# Covering HypB: how a three-helix binder meets a mixed greasy and charged surface

## The target surface

The target is HypB, the bacterial hydrogenase isoenzymes nickel incorporation protein, a GTPase that helps deliver nickel to hydrogenases. The binder is an 88-residue minibinder with three helices.

Target sequence: MKVVMAQKILQANEEIAEQNRKLLDRILTVNLISSPGAGKTTLLERTIASLKKDLAIGVIEGDISTTLDAERIAGQGVEVVQINTEGACHLDASLISKALQELDLSSLDLIFIENVGNLVCPAEFDLGEDYKVALLSVTEGSDKPAKYPLVFHEARAMVITKGDLLPYTDFDLKAVEEEIKAANPAAKFFVTSAKTGEGLEAWCLWLKEAMQRKRGLSAIG

Starting binder sequence: HRTRAEERAKVARLRLRIQSLRSAVQEVQARGGKITQDDVDRVQAALDAFDAVYKEDADEVPESEAIREVRKEAEGSFEHFVFMLMKQ

This is the structural model for those sequences.
């Protein structure tokens, strides 16, 4: 009985995710996934500050721990919808569908989904997004891809955060990159520091190019 | 040919899902979460059954009823455990 309920939940999610995908046909949608404290909100804030001059951006926030993050992001003049997950370890396509009703989709180029801080459950749920992007901070250690291989195998890009701390840790950046690229050759790999600004330009450029590619494909089809 | 490749891909992804769940179970248990020993034992049994039947370096994927049954049981245990995690 419980197994049947879990199967129905995942199947229903896939159906709603496809509906979301159709609504998002011309909007690049990026799902940010990480452990708690990996710097997701800070990376997002710096990314929006760089991209908002050229792109109309919306944000769906799955973190309900404070309003400070949502207030900081909203203060940059972008649309923000906050989802109260009520203790869930993830967002699902139904929650995203409801959030999309609160956004002016006709005006947006790019949507970021800031998922709940978890490396396992978010990998199981298709939200209708274009890309999952996995964040890993230097302070979490090099062993996370081996421990949580699904999210890193399926992510389109990996962002190493807090890169300014590399000299002070035993984090093995080369080994992590080689492991990810071996399992997921198409993955993009970025090393960033929100503190120093290093790596952010390449990350933002990749997002702009991804948006242009999506609209080129949509304009052709 | 294509059927063998598709089945191998499904099995490979299942292995990644189970490994991620094993790590999540260990983390939840370490912080005192509500994961029962029965849940842990079921996931471990599914992994052991899978490893006993499937060899990653095999020239061909076994087509026996046994590997199909092991895969379905592992998927059922995984989906049950994902459901239990979602309730945490």
């Amino acid at each position: 009985m419980k197994v049947v309920m879990a199967q129905k939940i995942l199947q229903a999610n896939e159906e709603i995710a496809e509906q979301n995908r159709k609504l998002l046909d011309r909007i690049l949608t990026v799902n940010l996934i990480s452990s708690p404290g990996a710097g997701k909100t800070t990376l997002l804030e710096r990314t929006i500050a760089s991209l908002k001059k050229d792109l109309a951006i919306g944000v769906i926030e799955g973190d309900i721990s404070t309003t400070l993050d949502a207030e900081r992001i909203a203060g940059q003049g972008v649309e923000v919808v906050q989802i109260n997950t009520e203790g869930a370890c993830h967002l699902d396509a139904s929650l995203i569908s409801k959030a999309l009703q609160e956004l002016d989709l006709s005006s947006l180029d790019l949507i970021f989904i800031e998922n709940v801080g978890n490396l396992v459950c978010p990998a199981e749920f298709d939200l209708g997004e274009d890309y999952k992007v996995a964040l890993l901070s230097v302070t979490e250690g090099s062993d996370k891809p081996a421990k949580y291989p699904l999210v890193f195998h399926e992510a389109r890009a990996m962002v190493i955060t807090k890169g300014d701390l590399l000299p002070y840790t035993d984090f093995d950046l080369k080994a992590v990159e080689e492991e990810i690229k071996a399992a997921n050759p198409a993955a993009k790999f970025f090393v960033t520091s929100a503190k120093t600004g290093e790596g952010l330009e390449a990350w933002c450029l990749w997002l702009k190019e991804a948006m242009q590619r999506k609209r080129g494909l949509s304009a052709i089809g | 040919h294509r059927t063998r490749a598709e089945e191998r891909a499904k099995v490979a992804r299942l292995r990644l899902r189970i490994q991620s769940l094993r790590s999540a179970v260990q983390e939840v248990q370490a912080r005192g979460g509500k994961i029962t020993q029965d849940d842990v034992d079921r996931v471990q049994a599914a992994l052991d059954a899978f490893d006993a039947v499937y060899k990653e370096d095999a020239d061909e994927v076994p087509e026996s009823e046994a590997i199909r049954e092991v895969r379905k049981e592992a998927e059922g245990s995984f989906e049950h455990f994902v459901f239990m995690l979602m309730k945490q």

The surface considered here is built from several pieces of the target. Its first helix offers Lys2, Val3, Met5, Ala6, Gln7, Ile9 and Leu10, a largely nonpolar strip with a positive charge near one end. Beside it lie Cys89 and His90 in a loop, then the stretch from Val120 to Phe125, where greasy side chains surround the acidic Glu124. Further along come Lys147, Tyr148, Pro149, Leu150, His153 and Glu154. A good partner therefore needs nonpolar bulk in some places and charge or hydrogen bonding in others.

Nobody has measured binding here; every structure and every effect described below is the output of a structure prediction model. For the starting design, the model offers no pose that can be trusted, so its contacts are unknown. It serves as the first working design.

## The first helix of the binder

The first candidate carries Ser23→Thr + Glu27→Leu, both on the binder's first helix. It ranks worse than the starting design, which remains the working design. Threonine keeps serine's hydroxyl and adds a methyl group, while leucine replaces a negative charge with nonpolar bulk. Neither version has a reliable pose, so the contacts cannot explain the loss or divide it between the edits.

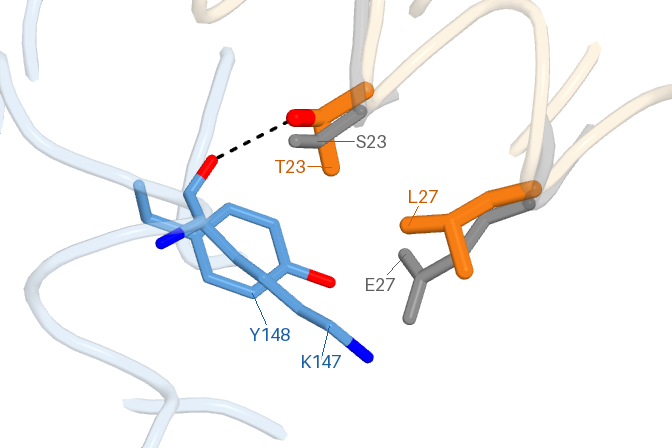
Close-up of Ser23→Thr + Glu27→Leu, with the old side chains in gray, the new ones in orange and the target's Lys147 and Tyr148 in blue. Only one of the repeated predictions is pictured each time, with dashes for its possible hydrogen bonds; some don't hold up in repeat predictions, and the text doesn't count them.

Next comes Gln19→Thr + Ser20→Val, again on the first helix. The predicted effect is negative, and the working design stays as it was. Both edits reduce polarity: threonine is shorter than glutamine and lacks its amide, and valine lacks serine's hydroxyl. That may cost hydrogen bonding, but with no dependable pose before or after, this is only a possibility.

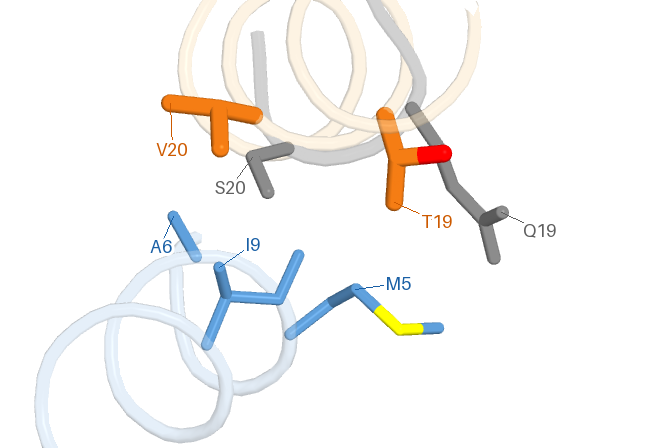
Close-up of Gln19→Thr + Ser20→Val, the old binder laid onto the new pose, with the target's Met5, Ala6 and Ile9.

The following candidate pairs Leu16→Val with Ser20→Ala. It too is predicted to diminish binding relative to the starting design, and neither edit is kept. Valine is smaller than leucine, and alanine, like valine in the previous candidate, has no hydroxyl at position 20. The pose remains uncertain on both sides of the comparison, so which change matters is unresolved.

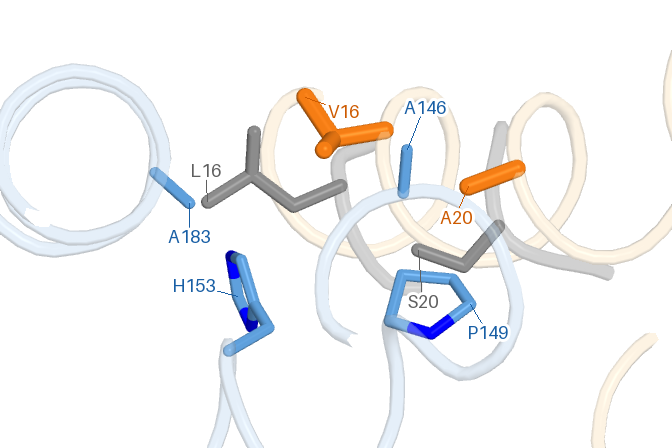
Close-up of Leu16→Val + Ser20→Ala, the old binder laid onto the new pose, with the target's Ala146, Pro149, His153 and Ala183.

## The third helix of the binder

Phe83→Glu is a single edit on the binder's third helix. The candidate ranks lower than the starting design, which is retained. A large aromatic side chain gives way to a negatively charged one, a severe change if position 83 faces nonpolar surface. Whether it does cannot be read from these models, since neither pose is trustworthy.

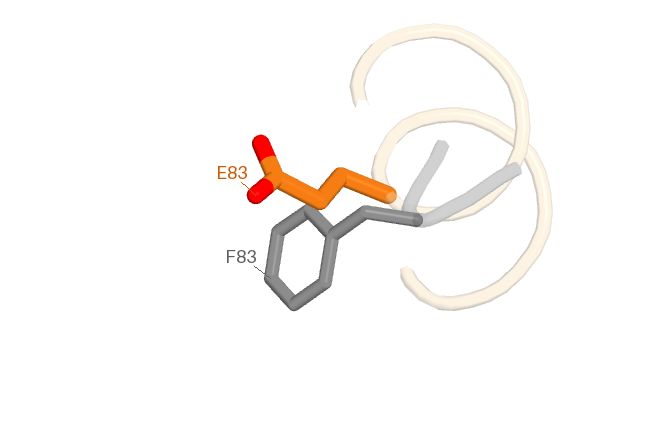
Close-up of Phe83→Glu, the old binder laid onto the new pose; no target residue is close enough to be drawn.

Phe78→Gln, also alone, sits nearer the start of the same helix. It ranks worse, and phenylalanine stays. Glutamine is polar and has no aromatic ring, so lost nonpolar bulk is a reasonable suspicion, though no reliable contacts exist to confirm it.

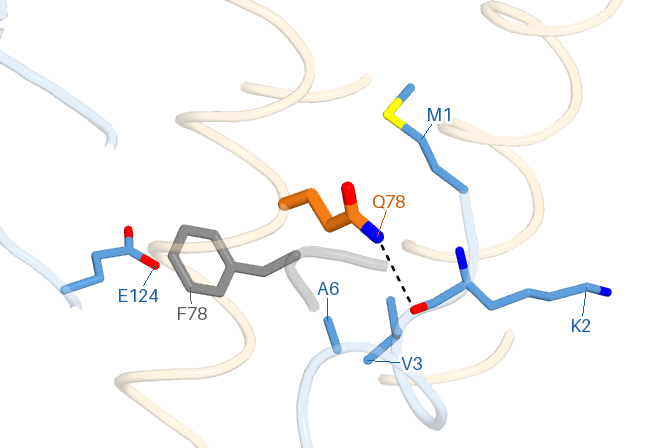
Close-up of Phe78→Gln, with the target's Met1, Lys2, Val3, Ala6 and Glu124.

At the same position, Phe78→His tests a ring of a different character. The predicted effect is again negative, and the starting design is still the working design. Histidine is aromatic but smaller and more polar than phenylalanine, so aromaticity alone may not be enough here. The missing pose keeps that inference tentative.

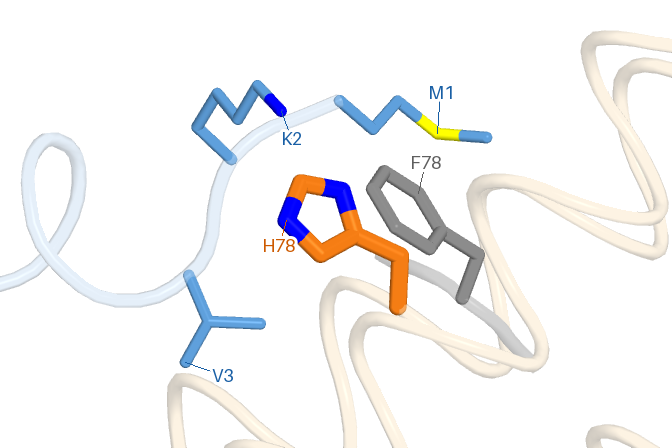
Close-up of Phe78→His, the old binder laid onto the new pose, with the target's Met1, Lys2 and Val3.

## Position 18, and position 82 beside Cys121 to Phe125

The next candidate joins Ile18→Leu on the first helix to Val82→Phe on the third. It ranks far better than the starting design, and both edits are carried forward in a new working design. Phe82 now rests against the target's Cys121, Glu124 and Phe125, whereas Leu18 makes no lasting contact with the target. The larger aromatic side chain probably helps by covering more of this partly greasy patch. Still, the edits arrive together, so Leu18 may contribute in some way the contacts do not show.

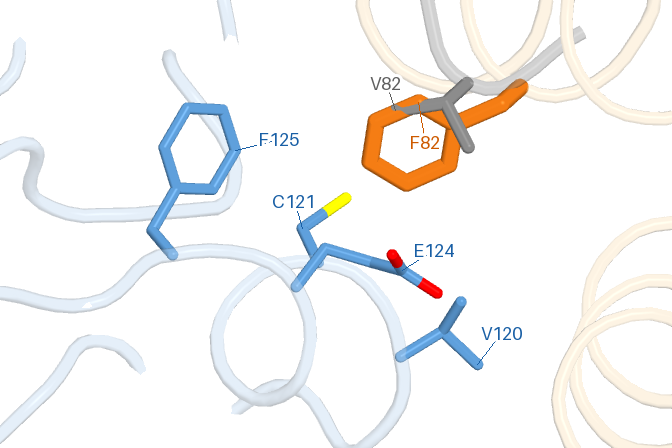
Close-up of Val82→Phe, with the target's Val120, Cys121, Glu124 and Phe125.

## The third helix along the target's first helix

Glu79→Ala is the next edit, one helical turn before residue 83. It ranks far worse than the working design and is dropped. In the working design, Glu79 has no persistent target contact; with alanine, the model no longer settles on a credible pose at all. The contacts do not explain so large a drop.

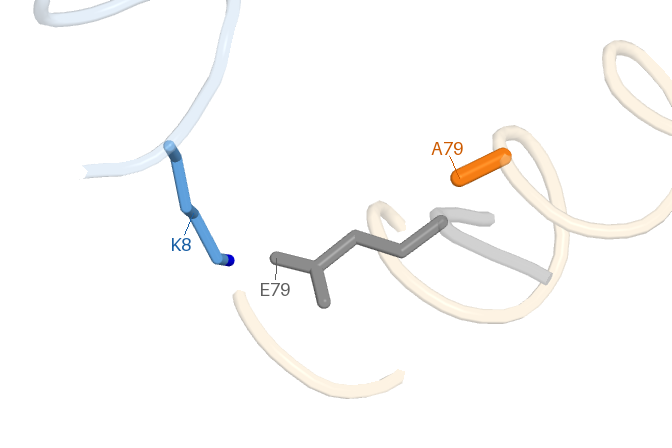
Close-up of Glu79→Ala, the variant laid onto the earlier design's pose, with the target's Lys8.

The same position changes again in Glu79→Leu + Phe83→Tyr. This candidate ranks better than the working design and replaces it. Leu79 sits against the target's Val3, Ala6 and Gln7, where glutamate had made no stable contact. Phe83 had only grazed Ile9; Tyr83 lies against Lys2, Met5, Ala6 and Ile9. The binder's His80 and Met84 also gain contact with Lys2. Nonpolar bulk at 79 plausibly suits Val3 and Ala6, but the gain belongs to the pair, as neither edit is tested alone.

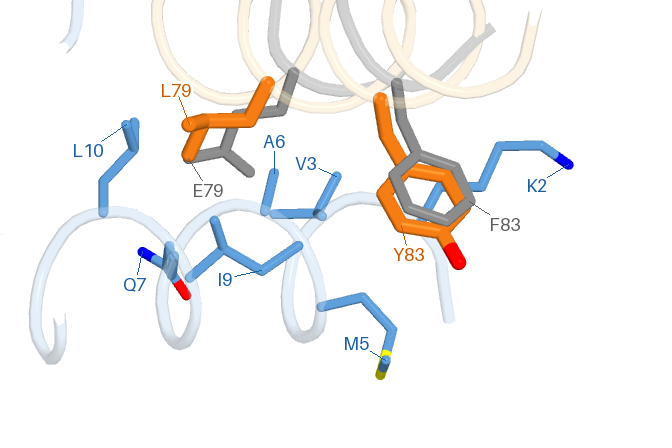
Close-up of Glu79→Leu + Phe83→Tyr, with the target's Lys2, Val3, Met5, Ala6, Gln7, Ile9 and Leu10.

## Lys147 to Pro149, and Val120 with Cys121

Ser23→Thr returns, this time with Leu47→Lys on the binder's second helix. The candidate ranks far worse, and the working design is unchanged. Before the edits, Ser23's side chain hydrogen-bonds to the backbone of the target's Lys147 and touches Lys147 and Tyr148. Leu47 has no sustained target contact. Afterward, no pose is reliable. Placing a positive charge where a nonpolar side chain stood may disturb the binder itself, but this pair alone cannot separate the two effects.

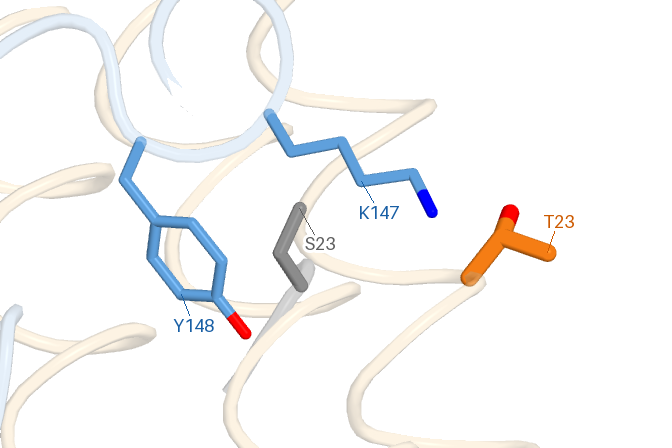
Close-up of Ser23→Thr, the variant laid onto the earlier design's pose, with the target's Lys147 and Tyr148.

Another pair, Gln19→Lys + Leu85→His, reaches two parts of the interface at once. It is predicted to diminish binding by a large margin, so neither edit is adopted. In the working design, Gln19 lies against the target's Pro149, while Leu85 covers Val120 and Cys121. The variant has no trustworthy pose to compare. Histidine's greater polarity may suit Val120 less well than leucine does, but the share due to each edit is unknown.

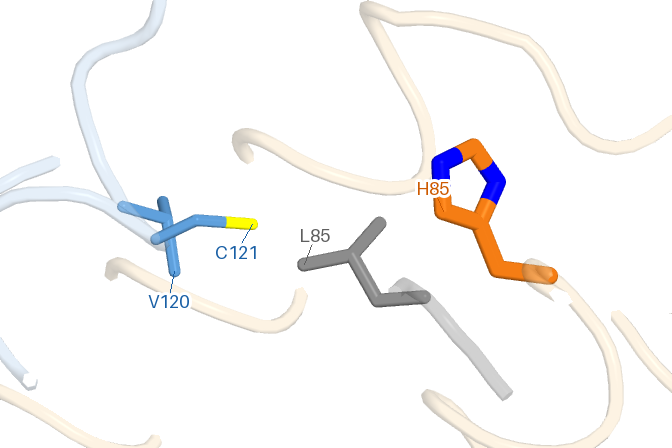
Close-up of Leu85→His, the variant laid onto the earlier design's pose, with the target's Val120 and Cys121.

## Positions 78, 79 and 82 between two target helices

Phe78→His + Leu79→Asn changes two neighbors on the third helix. The candidate ranks below the working design, which is kept. Phe78 had rested on the target's Glu124; His78 forms a hydrogen bond to that residue instead. Leu79's contact with Val3, Ala6 and Gln7 shrinks to a light touch on Ala6 and Gln7 with asparagine, and the binder's Met84 loses Lys2. The new hydrogen bond evidently does not make up for the combined changes, perhaps because both edits give up nonpolar bulk.

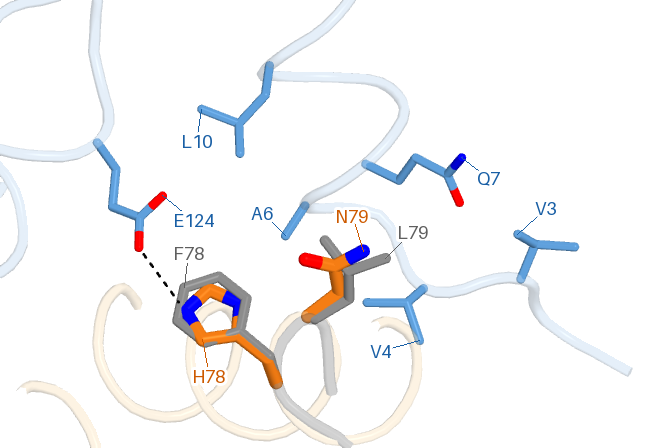
Close-up of Phe78→His + Leu79→Asn, with the target's Val3, Val4, Ala6, Gln7, Leu10 and Glu124.

In Leu79→Gln + Phe82→Val, two contact positions change together. The result ranks far worse than the working design, and both edits are rejected. Gln79 holds no stable contact with the target, and Val82 keeps only a marginal touch on Cys121, having lost Glu124 and Phe125. His80 loses Lys2, and Tyr83 loses both Lys2 and Met5. Met86 does gain Cys89. The likeliest reading is that too much nonpolar bulk disappears at once, though the blame cannot be apportioned.

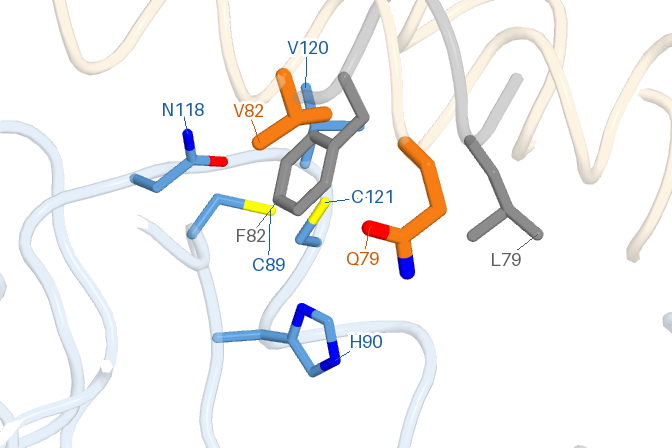
Close-up of Leu79→Gln + Phe82→Val, the old binder laid onto the new pose, with the target's Cys89, His90, Asn118, Val120 and Cys121.

## Position 23, and position 67 away from the target

Ser23→Thr now appears by itself. It ranks about level with the working design, so serine stays. The side chain of either residue hydrogen-bonds to the backbone of the target's Lys147, and either touches Lys147 and Tyr148. The shared hydroxyl is a sensible reason for the tie. Because this edit is neutral alone in the same working design, the steep loss seen when it was joined to Leu47→Lys points to the lysine, or to the combination.

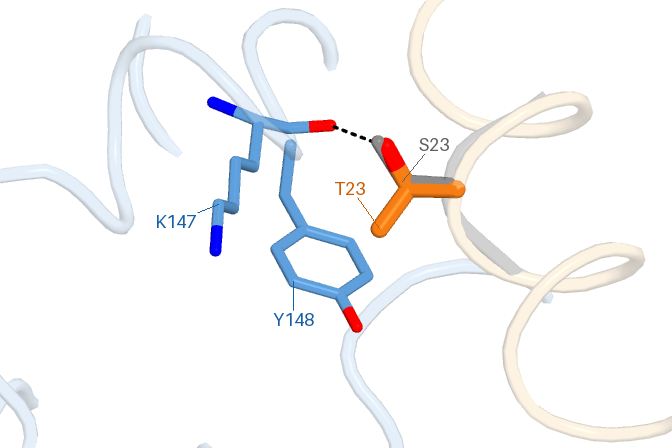
Close-up of Ser23→Thr, with the target's Lys147 and Tyr148.

Ile67→Ala, another single edit, lies at the beginning of the third helix. It ranks better, and alanine enters the working design. Neither isoleucine nor alanine makes a steady contact with the target, so the interface offers no explanation. Any benefit may come through the binder's own structure, which these contacts do not describe.

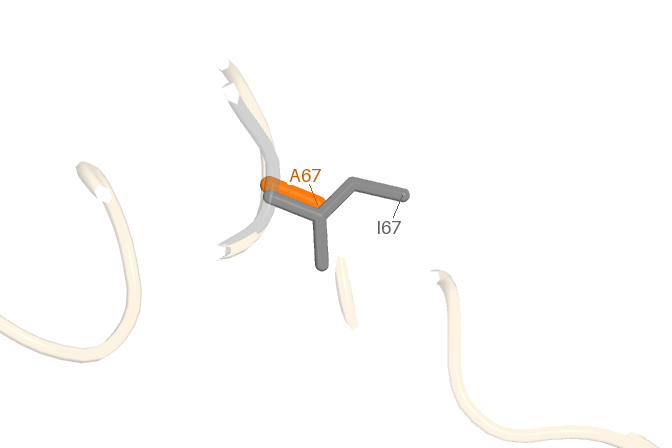
Close-up of Ile67→Ala; no target residue is close enough to be drawn.

## Pro149 and Leu150, with the Phe82 patch

Leu16→Val + Phe82→Leu trims one side chain on each of two helices. The predicted effect is negative, and the working design holds. Val16 retains leucine's contacts with the target's Pro149 and Leu150. Leu82 keeps Glu124 but gives up Cys121 and Phe125, and His80 and Met84 both lose Lys2. The smaller, nonaromatic residue at 82 is the more visible weakness, although the pairing leaves the cause unproven.

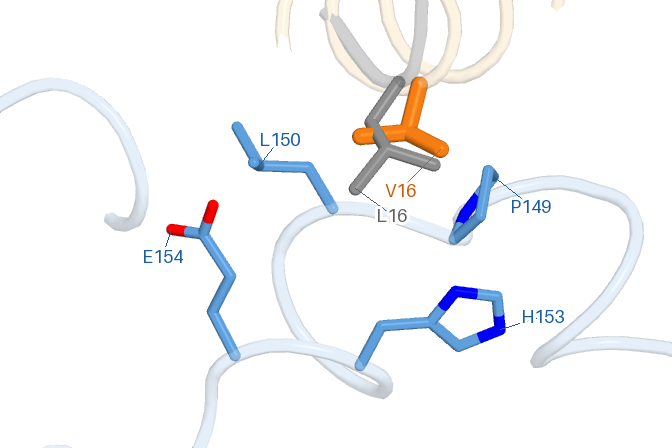
Close-up of Leu16→Val, with the target's Pro149, Leu150, His153 and Glu154.

Finally, Gln19→Phe is tried alone. It ranks worse, and glutamine remains. The new side chain still touches the target's Pro149 and adds Lys147, so a simple tally of contacts would point the other way. The contacts do not explain the loss; they do show that added aromatic bulk is not helpful everywhere.

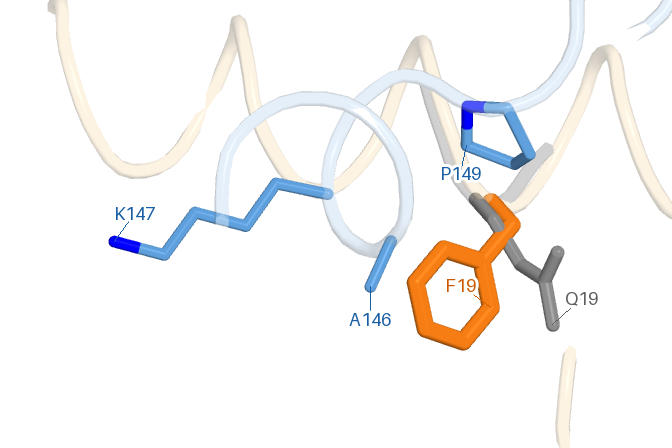
Close-up of Gln19→Phe, with the target's Ala146, Lys147 and Pro149.

## The final design and what this target wants

The best design overall is the one holding Ile18→Leu, Val82→Phe, Glu79→Leu, Phe83→Tyr and Ile67→Ala. It ranks far better than the starting design, and its modelled interface is confident.

Final binder sequence: HRTRAEERAKVARLRLRLQSLRSAVQEVQARGGKITQDDVDRVQAALDAFDAVYKEDADEVPESEAAREVRKEAEGSFLHFFYMLMKQ

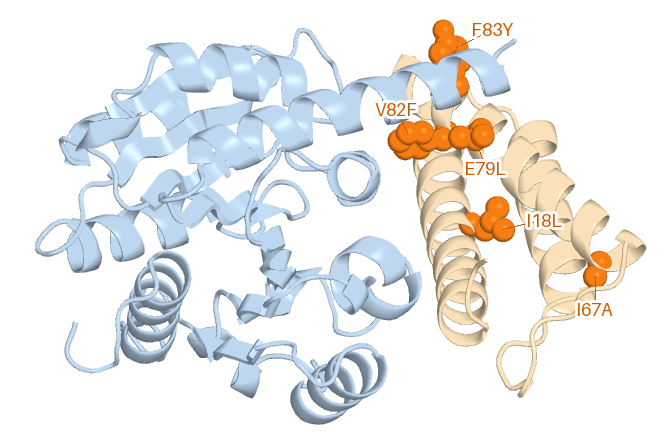
The whole final complex, with the target in pale blue, the binder in pale orange and the side chains that differ from the start shown as orange spheres.

The predictions favor a third helix that presents nonpolar and aromatic side chains. Phenylalanine suits position 82, against Cys121, Glu124 and Phe125; both smaller replacements rank lower, though each comes with another edit. Leucine suits position 79, beside Val3, Ala6 and Gln7. Alanine there fares badly alone, while asparagine and glutamine fail in pairs. Phenylalanine is also favored at 78, where glutamine and histidine each rank worse alone. At 83, tyrosine belongs to a successful pair and glutamate ranks worse. Leu85 covers Val120 and Cys121, and its one replacement, histidine, belongs to a losing pair.

The first helix calls for a more polar mixture. A hydroxyl at 23 reaches the backbone of Lys147, and serine and threonine serve about equally. Ser20 hydrogen-bonds through its side chain to the backbone of Leu150 in the final model; valine and alanine, which cannot do so, appear only in losing pairs. Leu16 rests on Pro149 and Leu150, and valine there has no success, again only in pairs. Glutamine is the safest choice at 19, for reasons that remain unclear. Arg13 and Arg17 form modelled salt bridges with Glu154 and Glu124, so keeping their positive charge is sensible, although neither was varied.

What to avoid, on these predictions, is shrinking or adding polarity to the third helix's contact residues, and assuming that one new hydrogen bond or extra contact will pay for what is lost. Positions away from the target deserve care too: alanine at 67 helps without touching it, while lysine at 47 is a likely liability.